Designing a minibinder for the bacterial UPF0235 protein A3K49_06495

Target sequence: MRLTVRVVPNAKRERLLEEEGRVKIYLNAPPVEGAANEALIAFLAEHYQVKRNAVRIISGEKSRTKAVEIKGI

Starting binder: SAEAARFFSTAMNKIYDAFDRYDRTRDARAALREADRILREIRSYGEKNRGRLSAEEKEQVKDLIDYAAFFVEEVEAAQ

A model of the two together, with the target as the first chain:
Amino acid sequence: MRLTVRVVPNAKRERLLEEEGRVKIYLNAPPVEGAANEALIAFLAEHYQVKRNAVRIISGEKSRTKAVEIKGI
Amino acid sequence: SAEAARFFSTAMNKIYDAFDRYDRTRDARAALREADRILREIRSYGEKNRGRLSAEEKEQVKDLIDYAAFFVEEVEAAQ
């Protein structure tokens, strides 16, 4: 499955909000590329109940808007 | 802009402080009044600055509105 994701960093209470054509995810992570991306992968793996290696950021690694692929769903 | 980034950071901290205060007091009326003040501030900022905010900065205004709305939902769900 492929998702368009908007990431909102520095959010102490994490949340996934469904929007038309994308999901918005509030993450308790600093706006540092590696930390935010790792937090996103962990969040999506838990949310979709898959292993972390099933979640891959396929574009937008340096952007708040990312394309993500999740295998097995 | 640097001014917009400071507004966004301050607004996010206000929402965080509102969550923390509600967790400590469980005073729903105070929390909802605080949320209303925060929402009005964010909306006013977005409207007042519409002509000078970038497309991404306008997205960040909406992100803050949605997060403050999440705080309202949390307070109301606990009633």

Every structure here, and every gain, loss or tie in binding, was computed rather than measured.

1. For the E73->D mutant, predicted affinity held steady. E73, on the binder's third helix, had formed a salt bridge with target R15, which the shorter aspartate only grazed. That bridge apparently mattered little, and the starting design remained the incumbent.

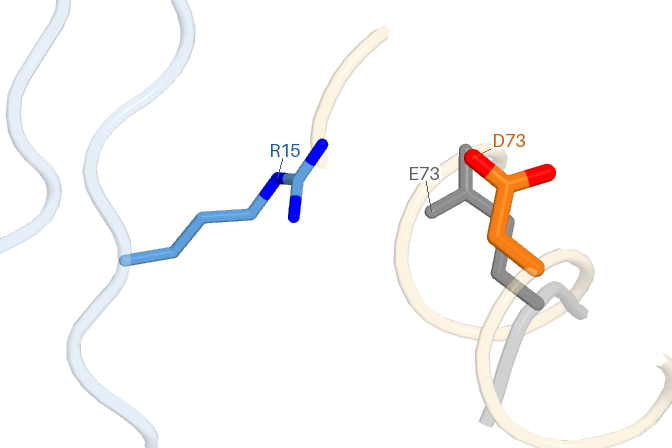
E73->D beside target R15, with the old side chain gray, the new one orange and target residues blue. Throughout, dashed lines are the polar contacts of just the one model drawn; only those that persist from model to model count as bonds in the text.

2. With F70->N, predicted binding was sharply diminished. F70, one turn earlier on the same helix, had rested against target R15. The mutant could not be placed reliably, so its contacts were unknown, but a small amide probably made a poor substitute for a ring lying against arginine.

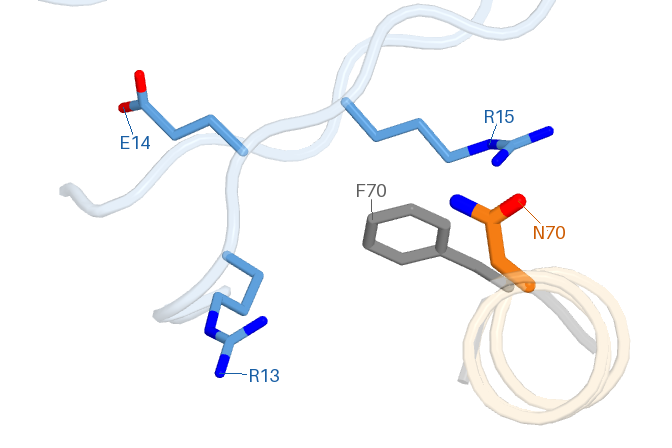
F70->N, overlaid on the incumbent's pose, near target R13, E14 and R15.

3. Carrying F19->S, the binder was predicted to bind worse than the incumbent. On the first helix, serine traded F19's packing against target R13 for a hydrogen bond, and binder Y67 also stopped packing there. New contacts with target A11 and K12 evidently did not compensate.

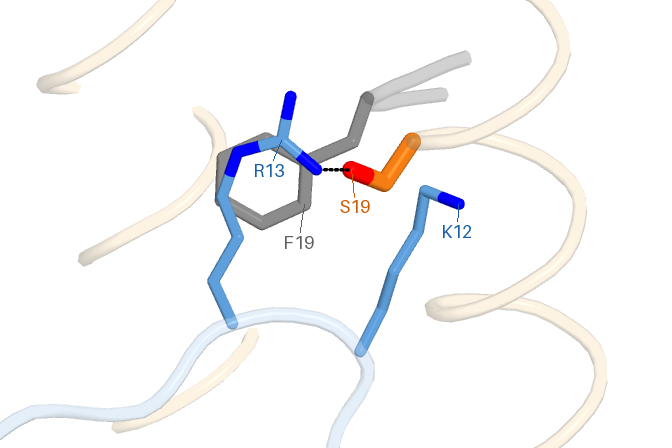
F19->S with target K12 and R13.

4. Between D63->E and the incumbent, the predicted advantage went heavily to the incumbent. D63, midway along the third helix, had packed against target R6, V8 and K24, formed salt bridges with R6 and K24, and hydrogen-bonded to the backbone of Y26. Glutamate kept the charge but gave no dependable pose, suggesting that one extra carbon was too much for this site.

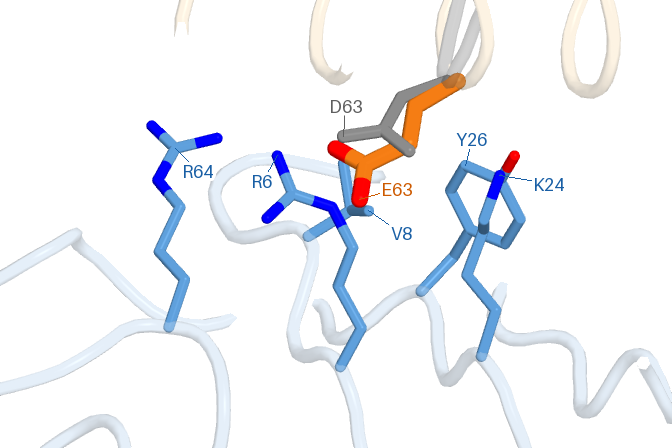
D63->E, overlaid on the incumbent's pose, among target R6, V8, K24, Y26 and R64.

5. The mutation M12->Y hurt predicted binding. M12, on the first helix, had only brushed target V8, P9 and N10, whereas tyrosine packed on V8 and hydrogen-bonded to R64. Despite further gains near target K12, binder E59 lost its bridge to target R6, and D63 and Y67 each lost a contact. The bulky ring may have unsettled the third helix.

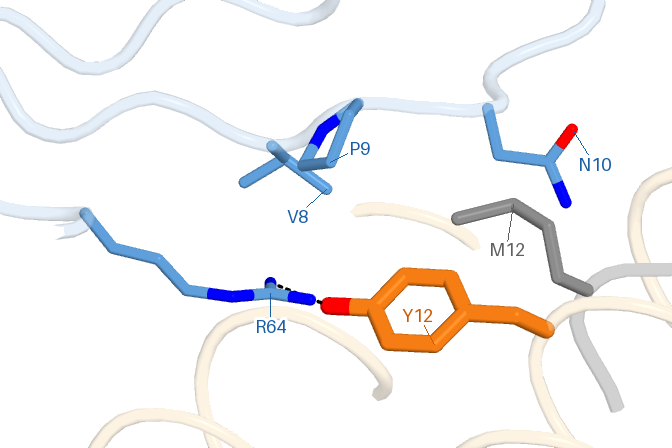
M12->Y near target V8, P9, N10 and R64.

6. Had F19->L gone ahead, the incumbent would have been the better predicted binder. Leucine still packed on target R13, and binder E74 gained a salt bridge to it, but Y67 again lost its packing there. With the serine result, this suggested that the arginine preferred an aromatic face at position 19.

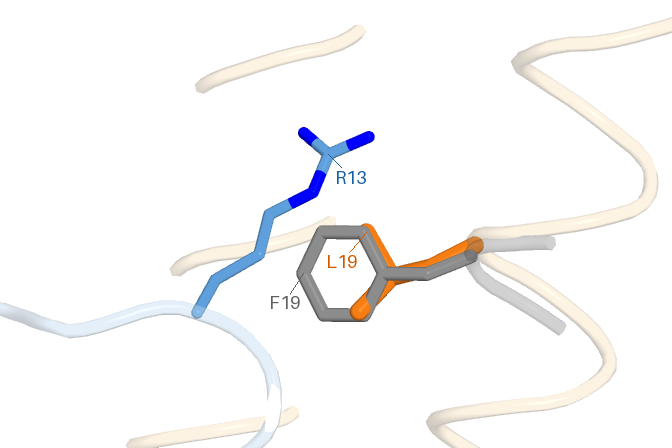
F19->L next to target R13.

7. For E59->T, computed affinity declined steeply. From the third helix, E59 had formed salt bridges with target R6 and R22, while the short, neutral threonine merely packed on R6. Binder D66 and Y67 also lost packing contacts. Both charge and reach were probably needed to hold the two arginines.

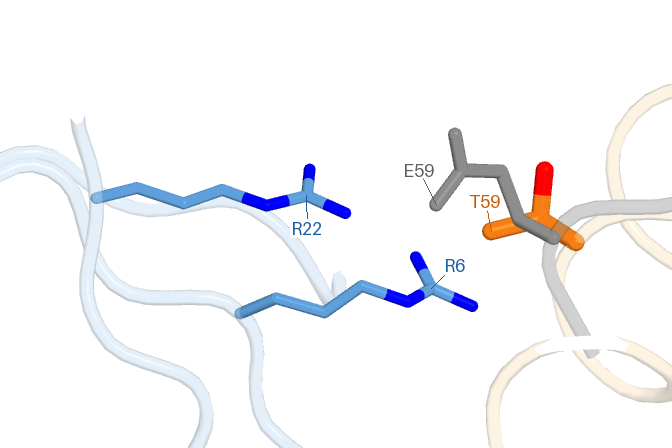
E59->T with target R6 and R22.

8. E56->A diminished the predicted binding. E56, a turn before E59, had supplied another salt bridge to target R6, which alanine scarcely reached. Losing that attraction was the likely cost.

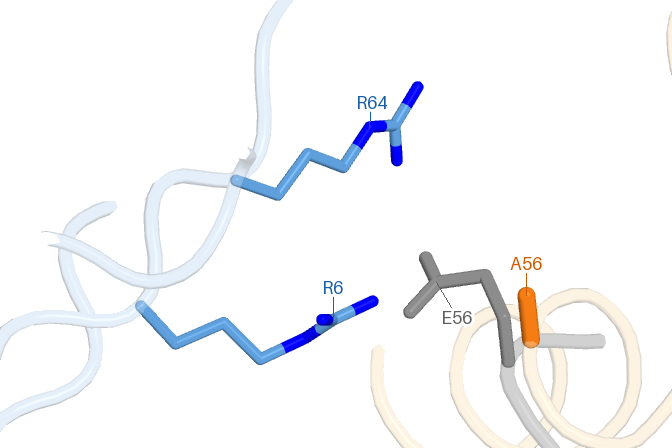
E56->A near target R6 and R64.

9. With Y67->M, the design was expected to bind far worse than the incumbent. From the third helix, Y67 had packed against target A11, R13 and Y26 and hydrogen-bonded to the R13 backbone. Methionine engaged only Y26. Binder Y16 picked up contacts with the target's A11 and K12, but these apparently could not replace tyrosine's link between loop and strand.

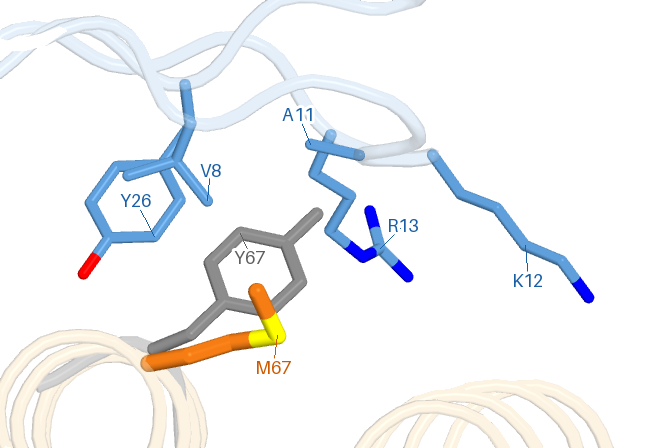
Y67->M among target V8, A11, K12, R13 and Y26.

10. Set against E56->Q, the incumbent held a large predicted advantage. The neutral glutamine gave up the bridge to target R6 and found no lasting partner, while binder Y67 lost its packing on target R13. The contacts did not readily explain why this cost more than alanine had.

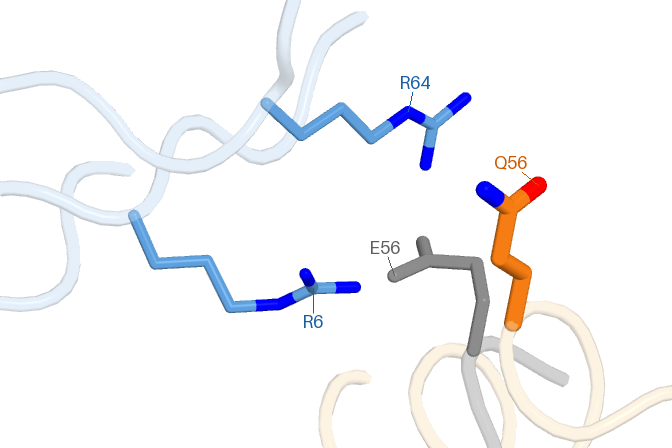
E56->Q near target R6 and R64.

11. Making D66->L badly hurt predicted binding. D66, on the third helix, had packed on target L17 and formed a salt bridge with K24, though it sat near the like charge of target E19. The mutant's placement was too uncertain to interpret, but the lysine bridge may have been worth more than any hydrophobic contact leucine could offer.

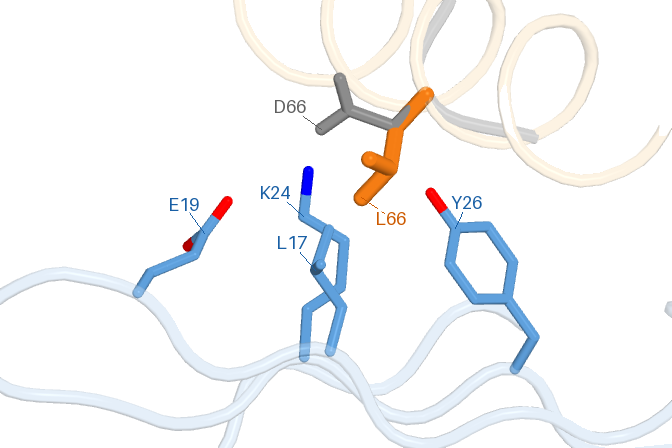
D66->L, overlaid on the incumbent's pose, near target L17, E19, K24 and Y26.

12. With Q60->E in place, the incumbent was outperformed in the prediction. Q60, on the third helix, had already packed against target R64. Glutamate, almost the same shape, kept that packing and added a salt bridge, the likely source of the gain. Binder Y16, F19 and D20 also gained packing on target A11 or K12, while Y67 lost its packing on R13. This mutant became the incumbent.

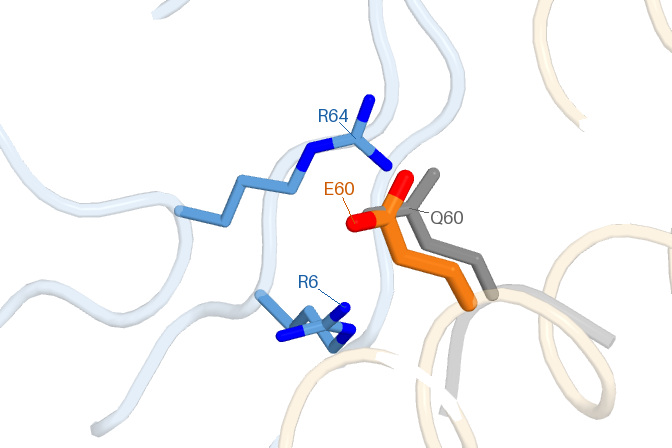
Q60->E with target R6 and R64.

13. For D66->A, modelled affinity fell a long way. Alanine gave up the salt bridge to target K24 and a hydrogen bond to the R15 backbone, and only skimmed L17, K24 and Y26. Since small and large nonpolar replacements had both fared badly, the carboxylate itself seemed to matter.

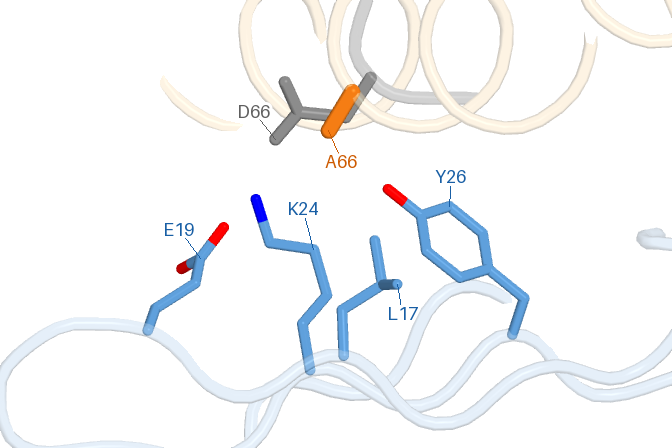
D66->A near target L17, E19, K24 and Y26.

14. F8->Y left predicted binding diminished. F8, on the first helix, had made no persistent target contact. Tyrosine packed against and hydrogen-bonded to target R64, but binder D66 lost its hydrogen bond to the target's R15 backbone. The cause was unclear, though as with M12->Y, reaching R64 with a tyrosine did not pay.

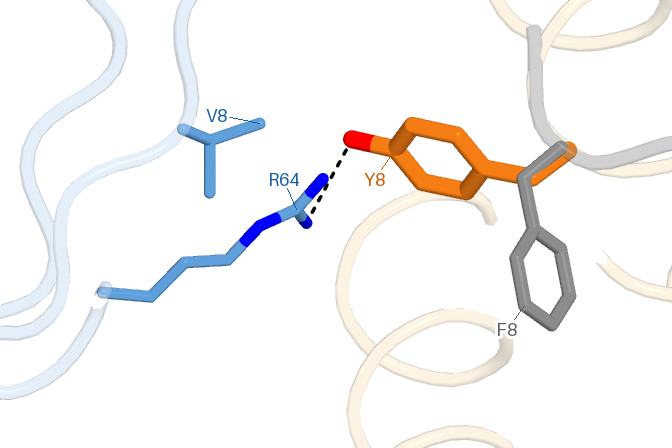
F8->Y with target V8 and R64.

15. Carrying Y67->A, the binder was predicted to bind much worse than the incumbent. Alanine still packed on target Y26 but lost the packing on A11 and the hydrogen bonds to the backbone of K12 and R13. Like methionine, it lacked the ring and hydroxyl that seemed to secure this loop.

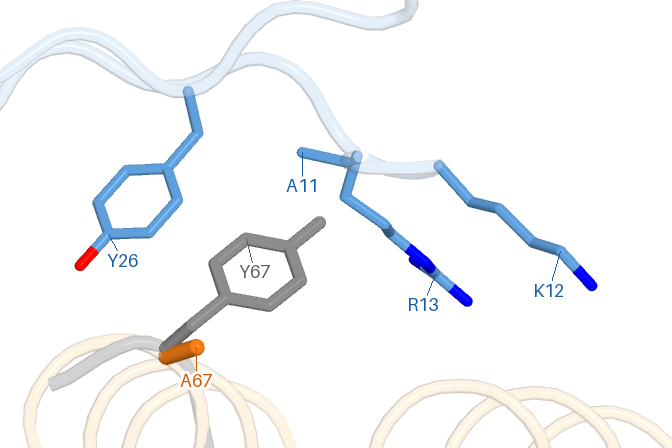
Y67->A among target A11, K12, R13 and Y26.

16. Between Y16->N and the incumbent, the predicted advantage went to the mutant. Y16, on the first helix, had packed on target A11 and K12. Asparagine kept the K12 packing and hydrogen-bonded to the backbone of N10 and K12. A compact amide, able to both donate and accept hydrogen bonds, plausibly suited the exposed loop better. Binder F70 also gained packing on target R13. The new incumbent carried both Q60->E and Y16->N.

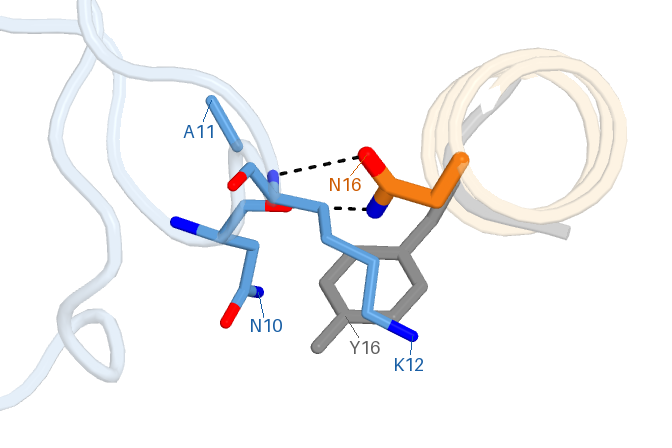
Y16->N beside target N10, A11 and K12.

17. Tried on this incumbent, E56->Q neither helped nor hurt predicted binding. The bridge to target R6 vanished as before, but no other contact was lost. The two adopted mutations may have made it dispensable, although neither was tested separately for that effect. The incumbent kept E56.

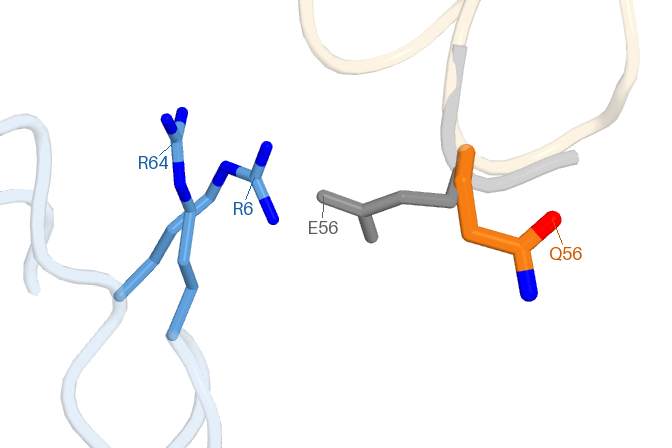
E56->Q in the updated binder, near target R6 and R64.

18. Had D20->G gone ahead, it would have roughly matched the incumbent's predicted binding. D20, on the first helix, had packed against target K12 and formed a salt bridge with it, while glycine hardly touched it. That pairing apparently added little, and D20 stayed.

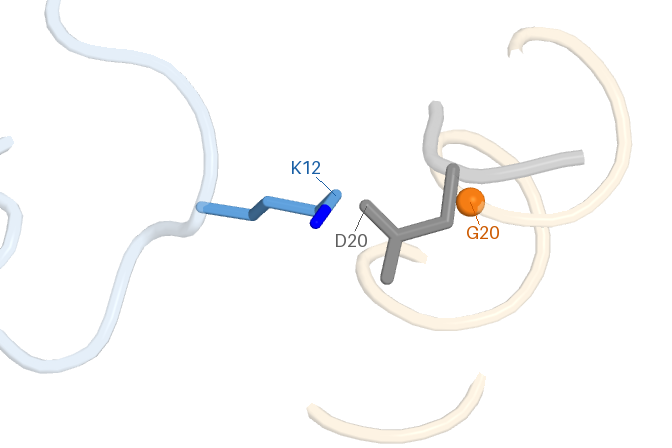
D20->G next to target K12.

19. For F19->W, predicted affinity held about level. Tryptophan kept the packing on target R13 and extended it to K12, amid mixed gains and losses elsewhere. This fitted a preference for an aromatic ring, though serine and leucine had been tried on the starting design. F19 was retained.

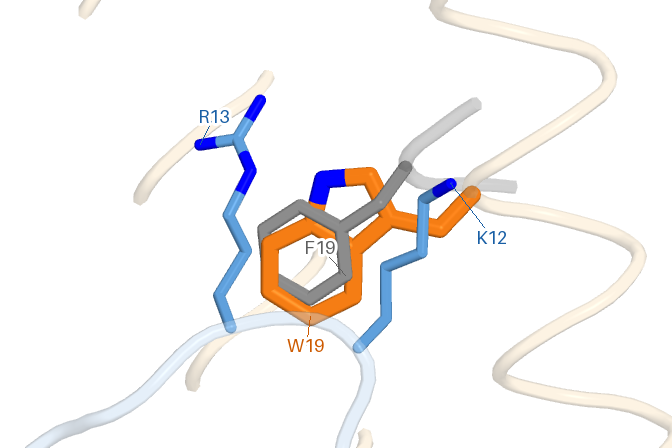
F19->W with target K12 and R13.

The best design overall carried Q60->E and Y16->N. It was predicted to bind far better than the starting design, with a confidently modelled interface.

Final binder: SAEAARFFSTAMNKINDAFDRYDRTRDARAALREADRILREIRSYGEKNRGRLSAEEKEEVKDLIDYAAFFVEEVEAAQ

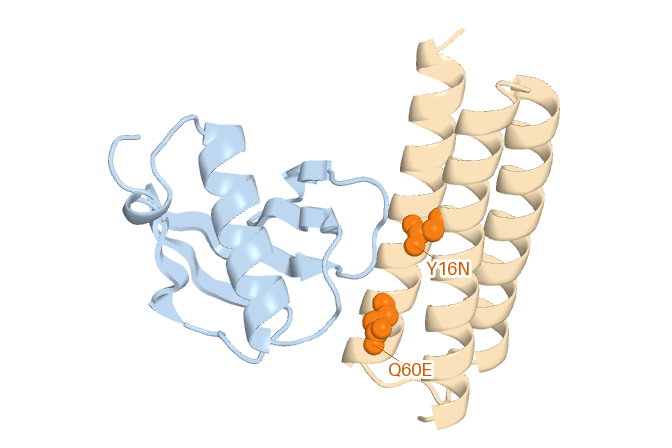
The final complex, with the target pale blue, the binder pale orange and the side chains that differ from the start as orange spheres.

On this positively charged target surface, the predictions favored acids along the binder's third helix: E59 for target R6 and R22, E60 for R64, D63 for R6 and K24, and D66 for K24. They also favored aromatics, with Y67 spanning target Y26 and the loop around K12, F70 against R15, and phenylalanine or tryptophan at position 19 against R13. At position 16 they preferred a small amide that could hydrogen-bond to the loop backbone.

The changes predicted to weaken binding, and so best avoided, were lengthening D63, neutralizing E59 or D66, removing the rings at 19, 67 or 70, and placing tyrosine at 8 or 12. Binder positions 20 and 73 looked tolerant, while the charge at 56 mattered in the starting design but appeared dispensable in the final one.